The target was the VRR-NUC domain-containing protein from Mitsuokella.

Target sequence: MNKLESYMERNLGMVLDEWGCLYLKFVSPGHAGVPDRMILTPGGHVVFVELKQEGKKLRPLQVYWQKTLRRRHFAAFVVSDKDSARKCLGYVNEVLRQEEDAVEKERLDRYDF

Starting minibinder sequence: MTKEERRERERELREEIRLFRKAIRLARRIKRRLVKKKERAAFAGPFGTVAILEALIELFAKLIKELIKESQKIIDELFDVNEEE

The two are predicted to dock like this:
Amino acid sequence: MNKLESYMERNLGMVLDEWGCLYLKFVSPGHAGVPDRMILTPGGHVVFVELKQEGKKLRPLQVYWQKTLRRRHFAAFVVSDKDSARKCLGYVNEVLRQEEDAVEKERLDRYDF
Amino acid sequence: MTKEERRERERELREEIRLFRKAIRLARRIKRRLVKKKERAAFAGPFGTVAILEALIELFAKLIKELIKESQKIIDELFDVNEEE
């Protein structure tokens, strides 16, 4: 991992940790090009992250996996700078909101009865 | 900035991120409860209660929006502090 990818990984990890998520390395032997990382939310959602140096293109297998995961309705992001990190974290923040809304709705419905 | 000063600033920013996360969660929870109260008031509540609850819901919606904006500025600063390596 180069210096910029390490910097991005470190910063994403710190924010996600404070938000209560797990930020884990993703490895699938025999499947070259899978995303580098998985974000696991408290409510059971998975978000895939490919870390890339700014200005570098995804390799063909990385493109394949990004498309394949999205076709299966998984969120998949490429993070290479602050702007792409912001988009990824914004998506996670919305997932966390939805998870919290679902838990609170269940509480309120149960309490009403 | 020294390495020690950078690490201290990093710790401060992480704490702020945590606090804003907690504040956003709490504000959202209160807003959801206000929405539920409004639904019950519209069904069988006293006159004028719905209007008061609508005002409170809007206040919390604005607060949540601003808390998210401030949290993002703190996150951006965290990324900036660690860029100098």

All structures and outcomes below came from computational predictions, and none was measured.

## Mutant 1: R21Q and E83D

The binder's Arg21, in helix 1, lay against target Trp19 and Leu96 and formed a salt bridge with Glu100. Its Glu83, in helix 2, touched target Tyr7.

The call for this pair: predicted binding was up, making it the current lead. Gln21 hydrogen-bonded to target Trp19 and Asn93, while Asp83 only grazed target Leu4. The new hydrogen bonds may have outweighed the lost salt bridge, though neither mutation was tested alone.

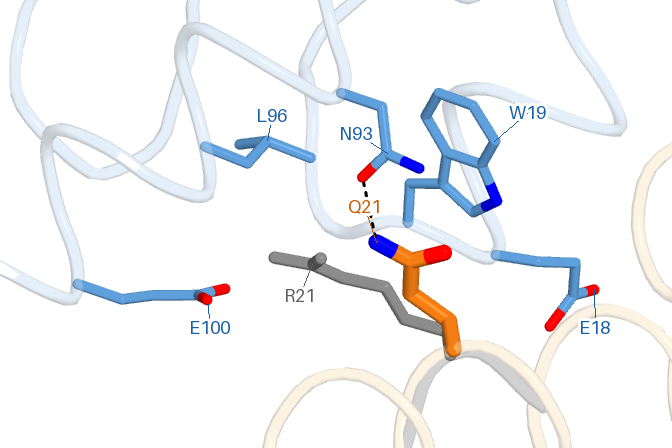
R21Q with target Trp19, Asn93 and Glu100, the old side chain in gray, the new in orange and target residues in blue. Dashes in these pictures mark polar contacts in a single prediction; the text goes by what most predictions agree on, which may be fewer bonds.

## Mutant 2: R29Y and L78M

Arg29 (helix 1) paired with target Glu104, close to the like-charged Arg107. Leu78 (helix 2) rested on target Met14.

Relative to the current lead, modelled affinity was lowered. Tyr29 still touched target Glu104, and Met78 added target Asn11. The extra packing perhaps could not replace a salt bridge.

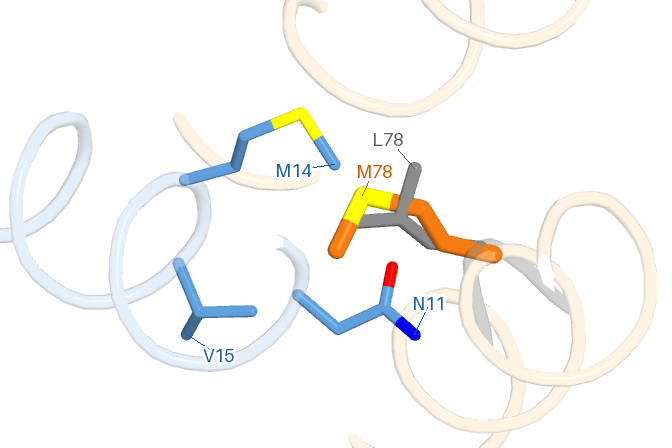
L78M with target Asn11, Met14 and Val15.

## Mutant 3: L78Q and E85D

Leu78 covered target Met14, and Glu85, in the binder's tail, touched target Tyr7.

Given these mutations, the binder was expected to bind far worse. Gln78 hydrogen-bonded to target Glu18, Asp85 made no lasting contact, and the binder shifted, drawing its Glu10 and Arg14 off target Met14. A polar amide was probably a poor partner for that methionine.

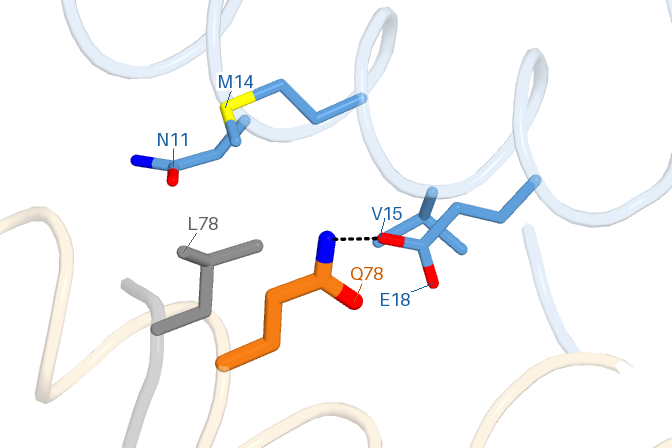
L78Q with target Met14 and Glu18.

## Mutant 4: R18N and D80Y

Both old residues made salt bridges: Arg18 (helix 1) with target Glu18, and Asp80 (helix 2) with target Lys82.

The prediction was that binding went down. Asn18 hydrogen-bonded to target Glu18, and Tyr80 scarcely reached target Lys82. Losing charge pairing at either site could explain the decline.

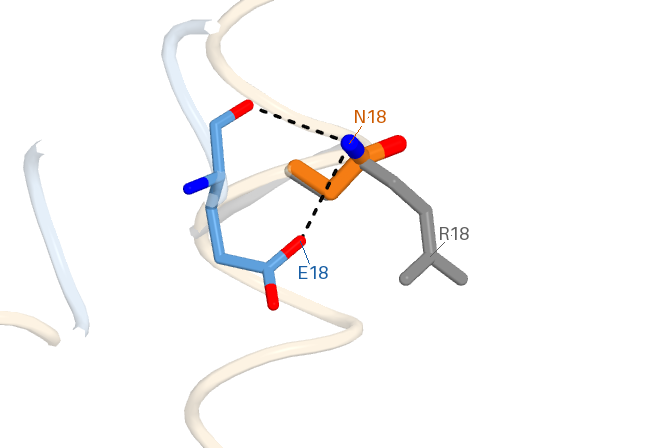
R18N with target Glu18.

## Mutant 5: R29V and I75M

Arg29 bridged to target Glu104, while Ile75 (helix 2) sat against target Val15.

Computed affinity fell below that of the current lead. Met75 added target Trp19, but Val29 only brushed target Glu104, and binder Lys36 lost its bridge to target Asp109. The electrostatic losses apparently exceeded any packing gain.

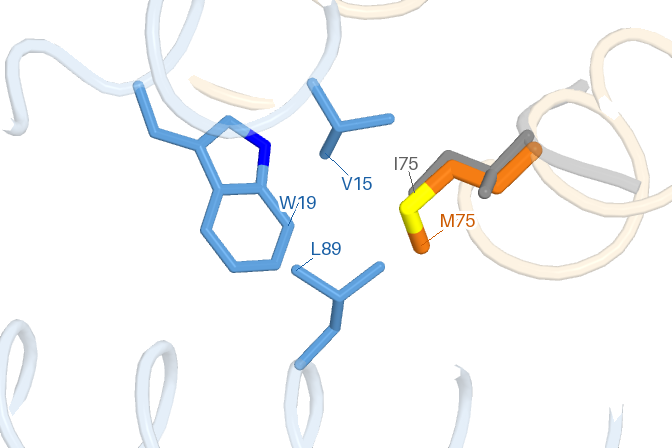
I75M with target Val15, Trp19 and Leu89.

## Mutant 6: R18P and R29K

The binder's two arginines paired with target Glu18 and Glu104, respectively.

With both replaced, much weaker binding was expected. Pro18 and Lys29 touched the same partners without forming salt bridges. Proline also lacks the backbone hydrogen-bond donor a helix uses, so it may have strained helix 1.

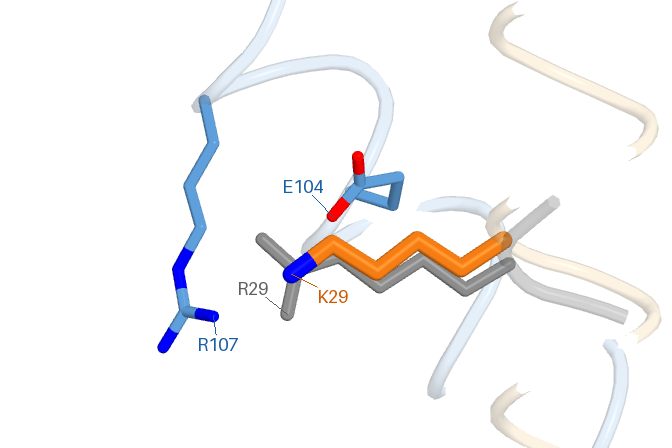
R29K with target Glu104 and Arg107.

## Mutant 7: K36F and I68L

Lys36 (helix 1) lay across target Leu108 and Phe113 and bridged to Asp109. Ile68 (helix 2) skimmed target Asn93.

The call here: predicted binding rose, and this mutant became the current lead. Phe36 packed against target Leu108 and Asp112, while Leu68 stayed peripheral. An aromatic ring plausibly suited the target's leucine, although the two mutations' effects were not separated.

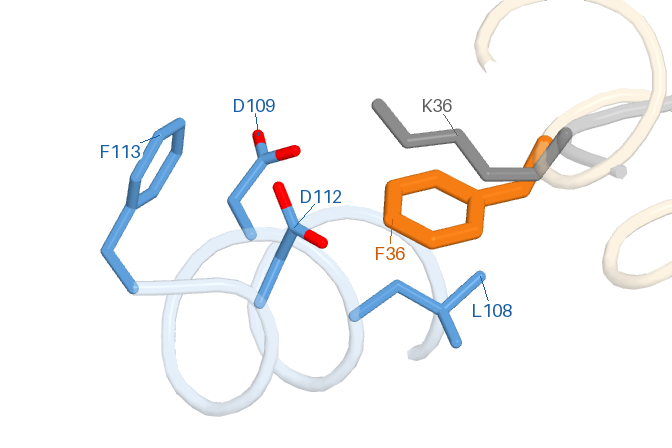
K36F with target Leu108, Asp109, Asp112 and Phe113.

## Mutant 8: R28K and F79Y

Arg28 (helix 1) hydrogen-bonded to target Asn93 and touched Arg97. Phe79 (helix 2) nestled among target Met8, Asn11, Leu12, Lys82 and Ala85.

Against the current lead, modelled affinity was sharply lowered. The binder shifted, Lys28 lost the hydrogen bond, and Tyr79 traded target Met8 and Leu12 for Arg86 and Leu89. This largely nonpolar pocket may have accommodated a hydroxyl poorly.

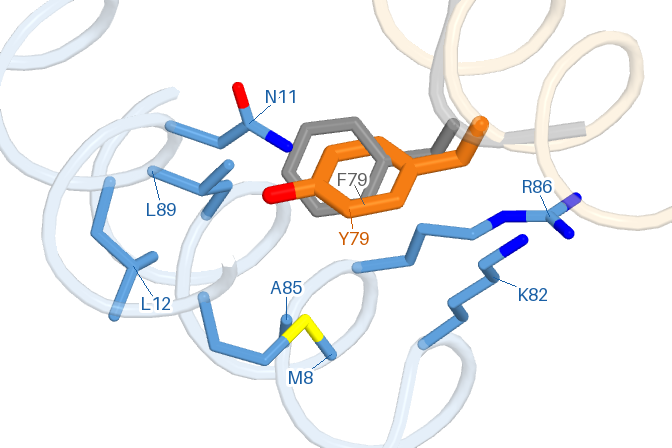
F79Y with target Met8, Leu12, Arg86 and Leu89, the old binder laid onto the new pose.

## Mutant 9: I17F and F79Y

Ile17 (helix 1) touched target Val15, and Phe79 filled the pocket beside target Leu12.

Carrying these mutations, the binder was predicted to bind far worse. Phe17 reached target Val15 and Glu18, Tyr79 lost target Leu12, and the binder moved, breaking salt bridges to target Arg10 and Asp17. Added bulk at either position could have displaced it.

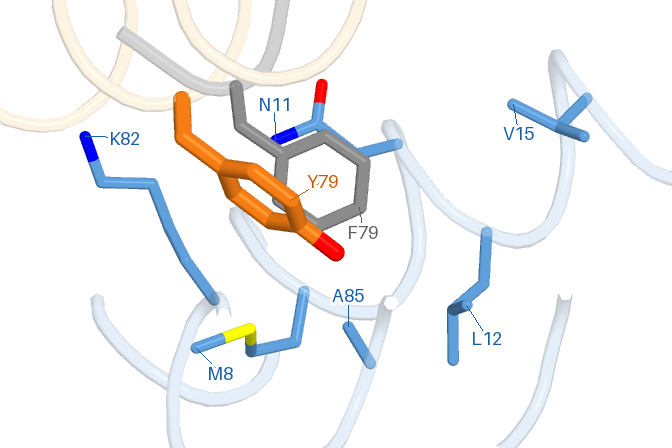
F79Y with target Met8, Leu12 and Ala85.

## Mutant 10: L68A and L78A

Leu68 only grazed target Asn93, whereas Leu78 packed against target Met14.

The computed verdict: binding was far down. Ala68 had no stable partner, and Ala78 hardly reached target Asn11 or Met14. Since Leu78 had made the firmer contact, its truncation was the likelier cause.

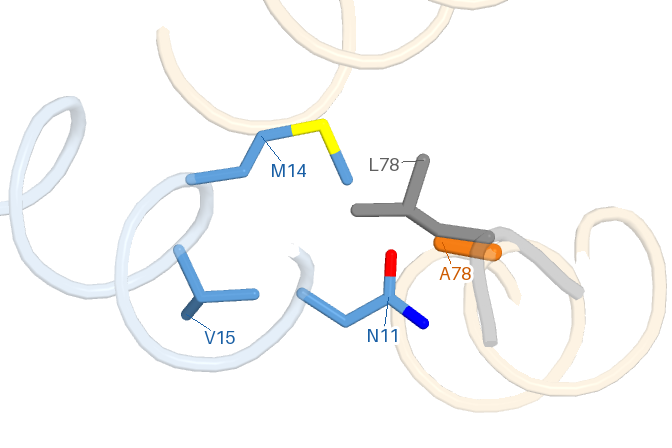
L78A with target Asn11 and Met14.

## Mutant 11: R40T and L78F

Arg40 (helix 1) formed a salt bridge with target Asp112, and Leu78 leaned on target Met14.

Predicted affinity dropped steeply from the current lead. Thr40 lost contact, Phe78 touched target Asn11 and Met14, and binder Glu10 came off that methionine. The ring may have crowded the site, though the missing salt bridge could also have mattered.

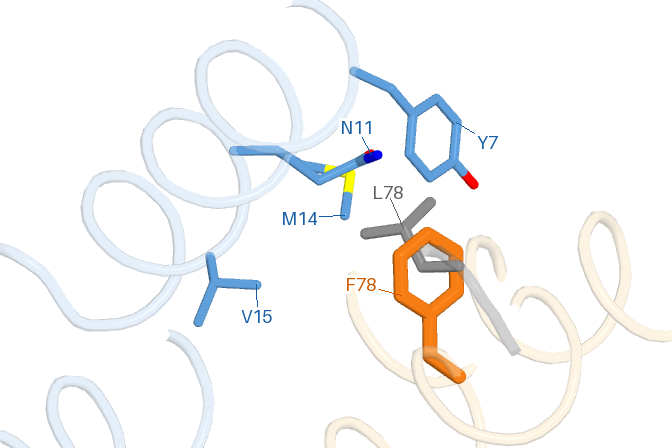
L78F with target Tyr7, Asn11 and Met14.

## Mutant 12: F79Y and E84Y

Phe79 occupied its pocket on the target, while Glu84, at the end of binder helix 2, had no persistent contact.

With two new tyrosines, the binder was expected to bind much worse. It docked differently, with Tyr79 leaving target Asn11 and Leu12 and gaining Leu89. Tyr84 remained unengaged. Three large losses with different companion mutations pointed to F79Y as the probable cause.

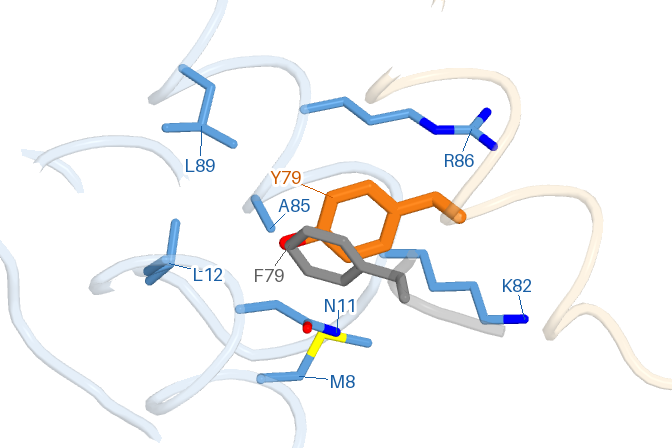
F79Y with target Asn11, Leu12 and Leu89.

## Mutant 13: F36Y and R40Q

Phe36 lay on target Leu108 and Asp112, and binder Arg40 paired with that same aspartate.

The call for this pair: predicted binding was flat, so the current lead stayed. Tyr36 kept target Leu108 and hydrogen-bonded to Asp112, while binder Gln40 lost contact. Either the salt bridge mattered little or the hydrogen bond compensated.

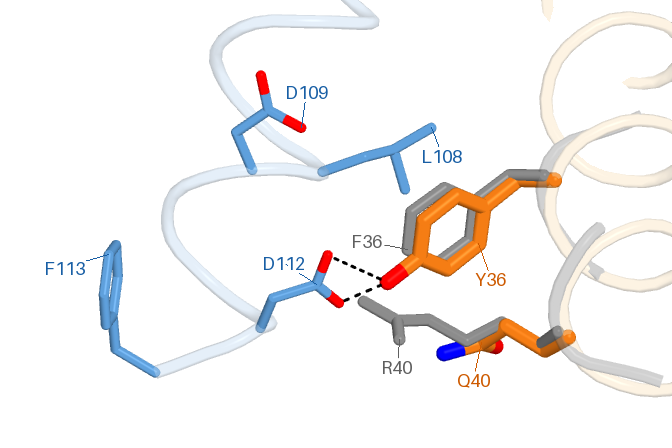
F36Y and R40Q with target Leu108 and Asp112.

## Mutant 14: R40K and D76S

Arg40 bridged to target Asp112. Asp76 (helix 2) bridged to target Arg86 and touched Lys82.

Modelled affinity was neither raised nor lowered appreciably, and the current lead was retained. Lys40 preserved its salt bridge, and Ser76 hydrogen-bonded to target Lys82, perhaps offsetting the lost pairing with Arg86.

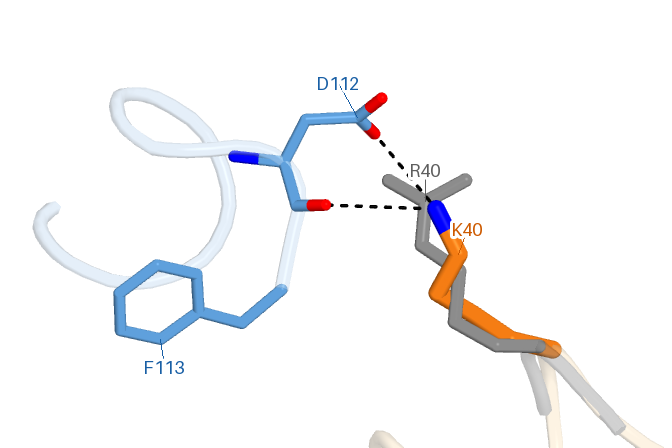
R40K with target Asp112 and Phe113.

## Mutant 15: R25M and R28E

Arg25 (helix 1) paired with target Glu100 and hydrogen-bonded to the backbone of Trp19. Binder Arg28 hydrogen-bonded to target Asn93 and lay against Arg97.

Given these mutations, the binder was predicted to bind better, and it became the current lead. Met25 packed against target Leu96, Arg97 and Glu100, while Glu28 formed a salt bridge with target Arg97. Broader packing and the switch from like to opposite charge could each have helped.

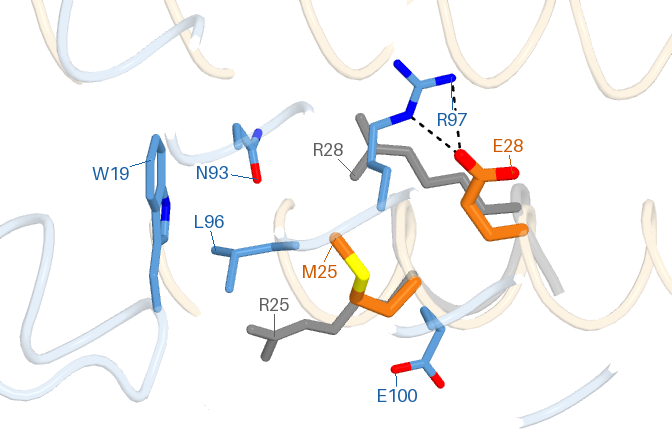
R25M and R28E with target Leu96, Arg97 and Glu100.

## Mutant 16: R18K and L78N

Arg18 paired with target Glu18, and Leu78 covered target Met14.

The prediction: binding was down heavily. The binder could not be placed reliably, so contacts offered no explanation, although the result matched earlier losses involving both positions.

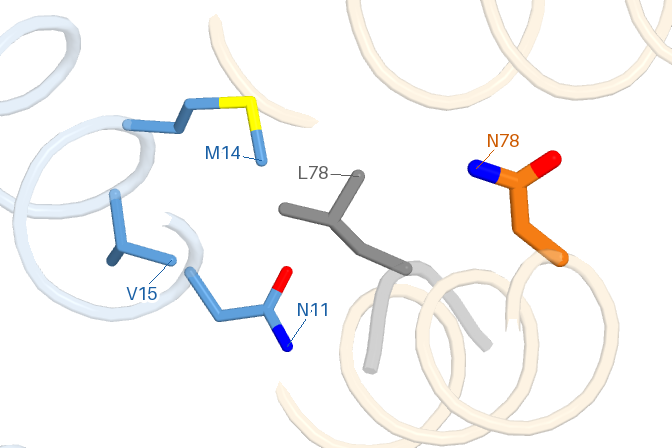
L78N with target Asn11, Met14 and Val15, the mutant laid onto the earlier design's pose.

## Mutant 17: E10R and M25A

Glu10 (helix 1) bridged to target Arg10 and touched Met14. Binder Met25 spanned target Leu96, Arg97 and Glu100.

Relative to the current lead, computed affinity was greatly lowered. No trustworthy binding arrangement emerged. Repulsion from target Arg10 and the loss of methionine packing were plausible but unconfirmed reasons.

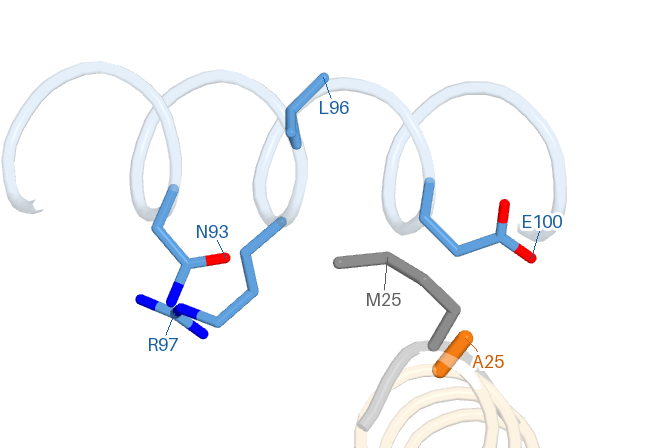
M25A with target Leu96, Arg97 and Glu100.

## Mutant 18: R14H and E85L

Arg14 (helix 1) rested on target Met14 and bridged to Asp17 and Glu18. Binder Glu85 merely brushed target Lys3.

With this pair, weaker binding was expected. His14 hydrogen-bonded to target Asn11 and Glu18 but made no salt bridges, and Leu85 grazed target Leu4. Shorter and mostly neutral, histidine probably matched the acidic patch less well.

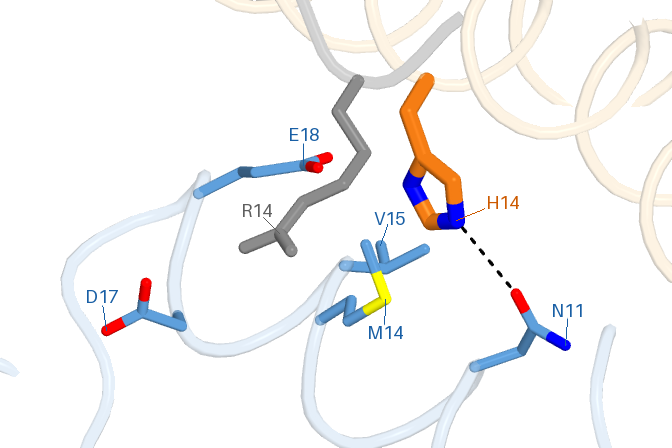
R14H with target Asn11, Asp17 and Glu18.

## Mutant 19: D80E and N82S

Asp80 paired with target Lys82. Binder Asn82 (helix 2) touched target Tyr7 and hydrogen-bonded to Asn11.

The call: predicted binding was about level, and the mutations were not kept. Ser82 retained the hydrogen bond. Glu80 nearly lost target Lys82, but binder Asp83 took over the salt bridge, which may have balanced the exchange.

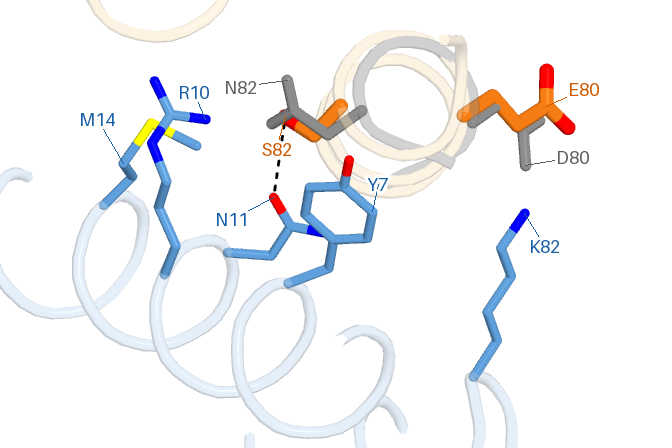
N82S and D80E with target Tyr7, Asn11 and Lys82.

## What the predictions favored

The best design was mutant 15, which carried R21Q, R25M, R28E, K36F, I68L and E83D. Its interface was modelled with confidence, and its predicted binding was far better than the starting design's.

Final sequence: MTKEERRERERELREEIRLFQKAIMLAERIKRRLVFKKERAAFAGPFGTVAILEALIELFAKLIKELLKESQKIIDELFDVNDEE

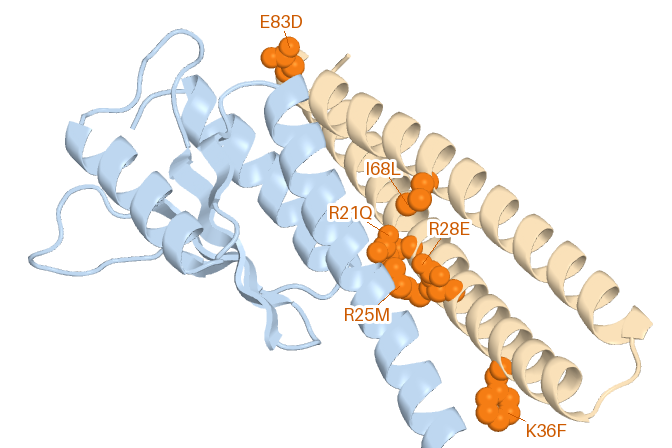
The final complex, with the target in pale blue, the binder in pale orange and side chains that differ from the start as orange spheres.

On binder helix 2, the predictions favored closely fitted nonpolar side chains: Leu78 against target Met14, and Phe79 in the pocket by target Met8 and Ala85. Along helix 1, they favored complementary charges, with Glu10 facing target Arg10, Arg14 and Arg18 at the target's Asp17 and Glu18 patch, Glu28 facing target Arg97, and Arg29 facing target Glu104. Uncharged residues suited the other contacts: Gln21 hydrogen-bonding to target Trp19 and Asn93, Met25 on target Leu96, and an aromatic ring at position 36 on target Leu108. Binder positions 40, 76, 80 and 82 tolerated some polar replacements.

Because mutations always came in pairs, these preferences remained inferences. The predictions argued most consistently against replacing binder Leu78, whether with something smaller, larger or polar, against adding a hydroxyl to Phe79, and against giving up the salt bridges of Arg18 and Arg29.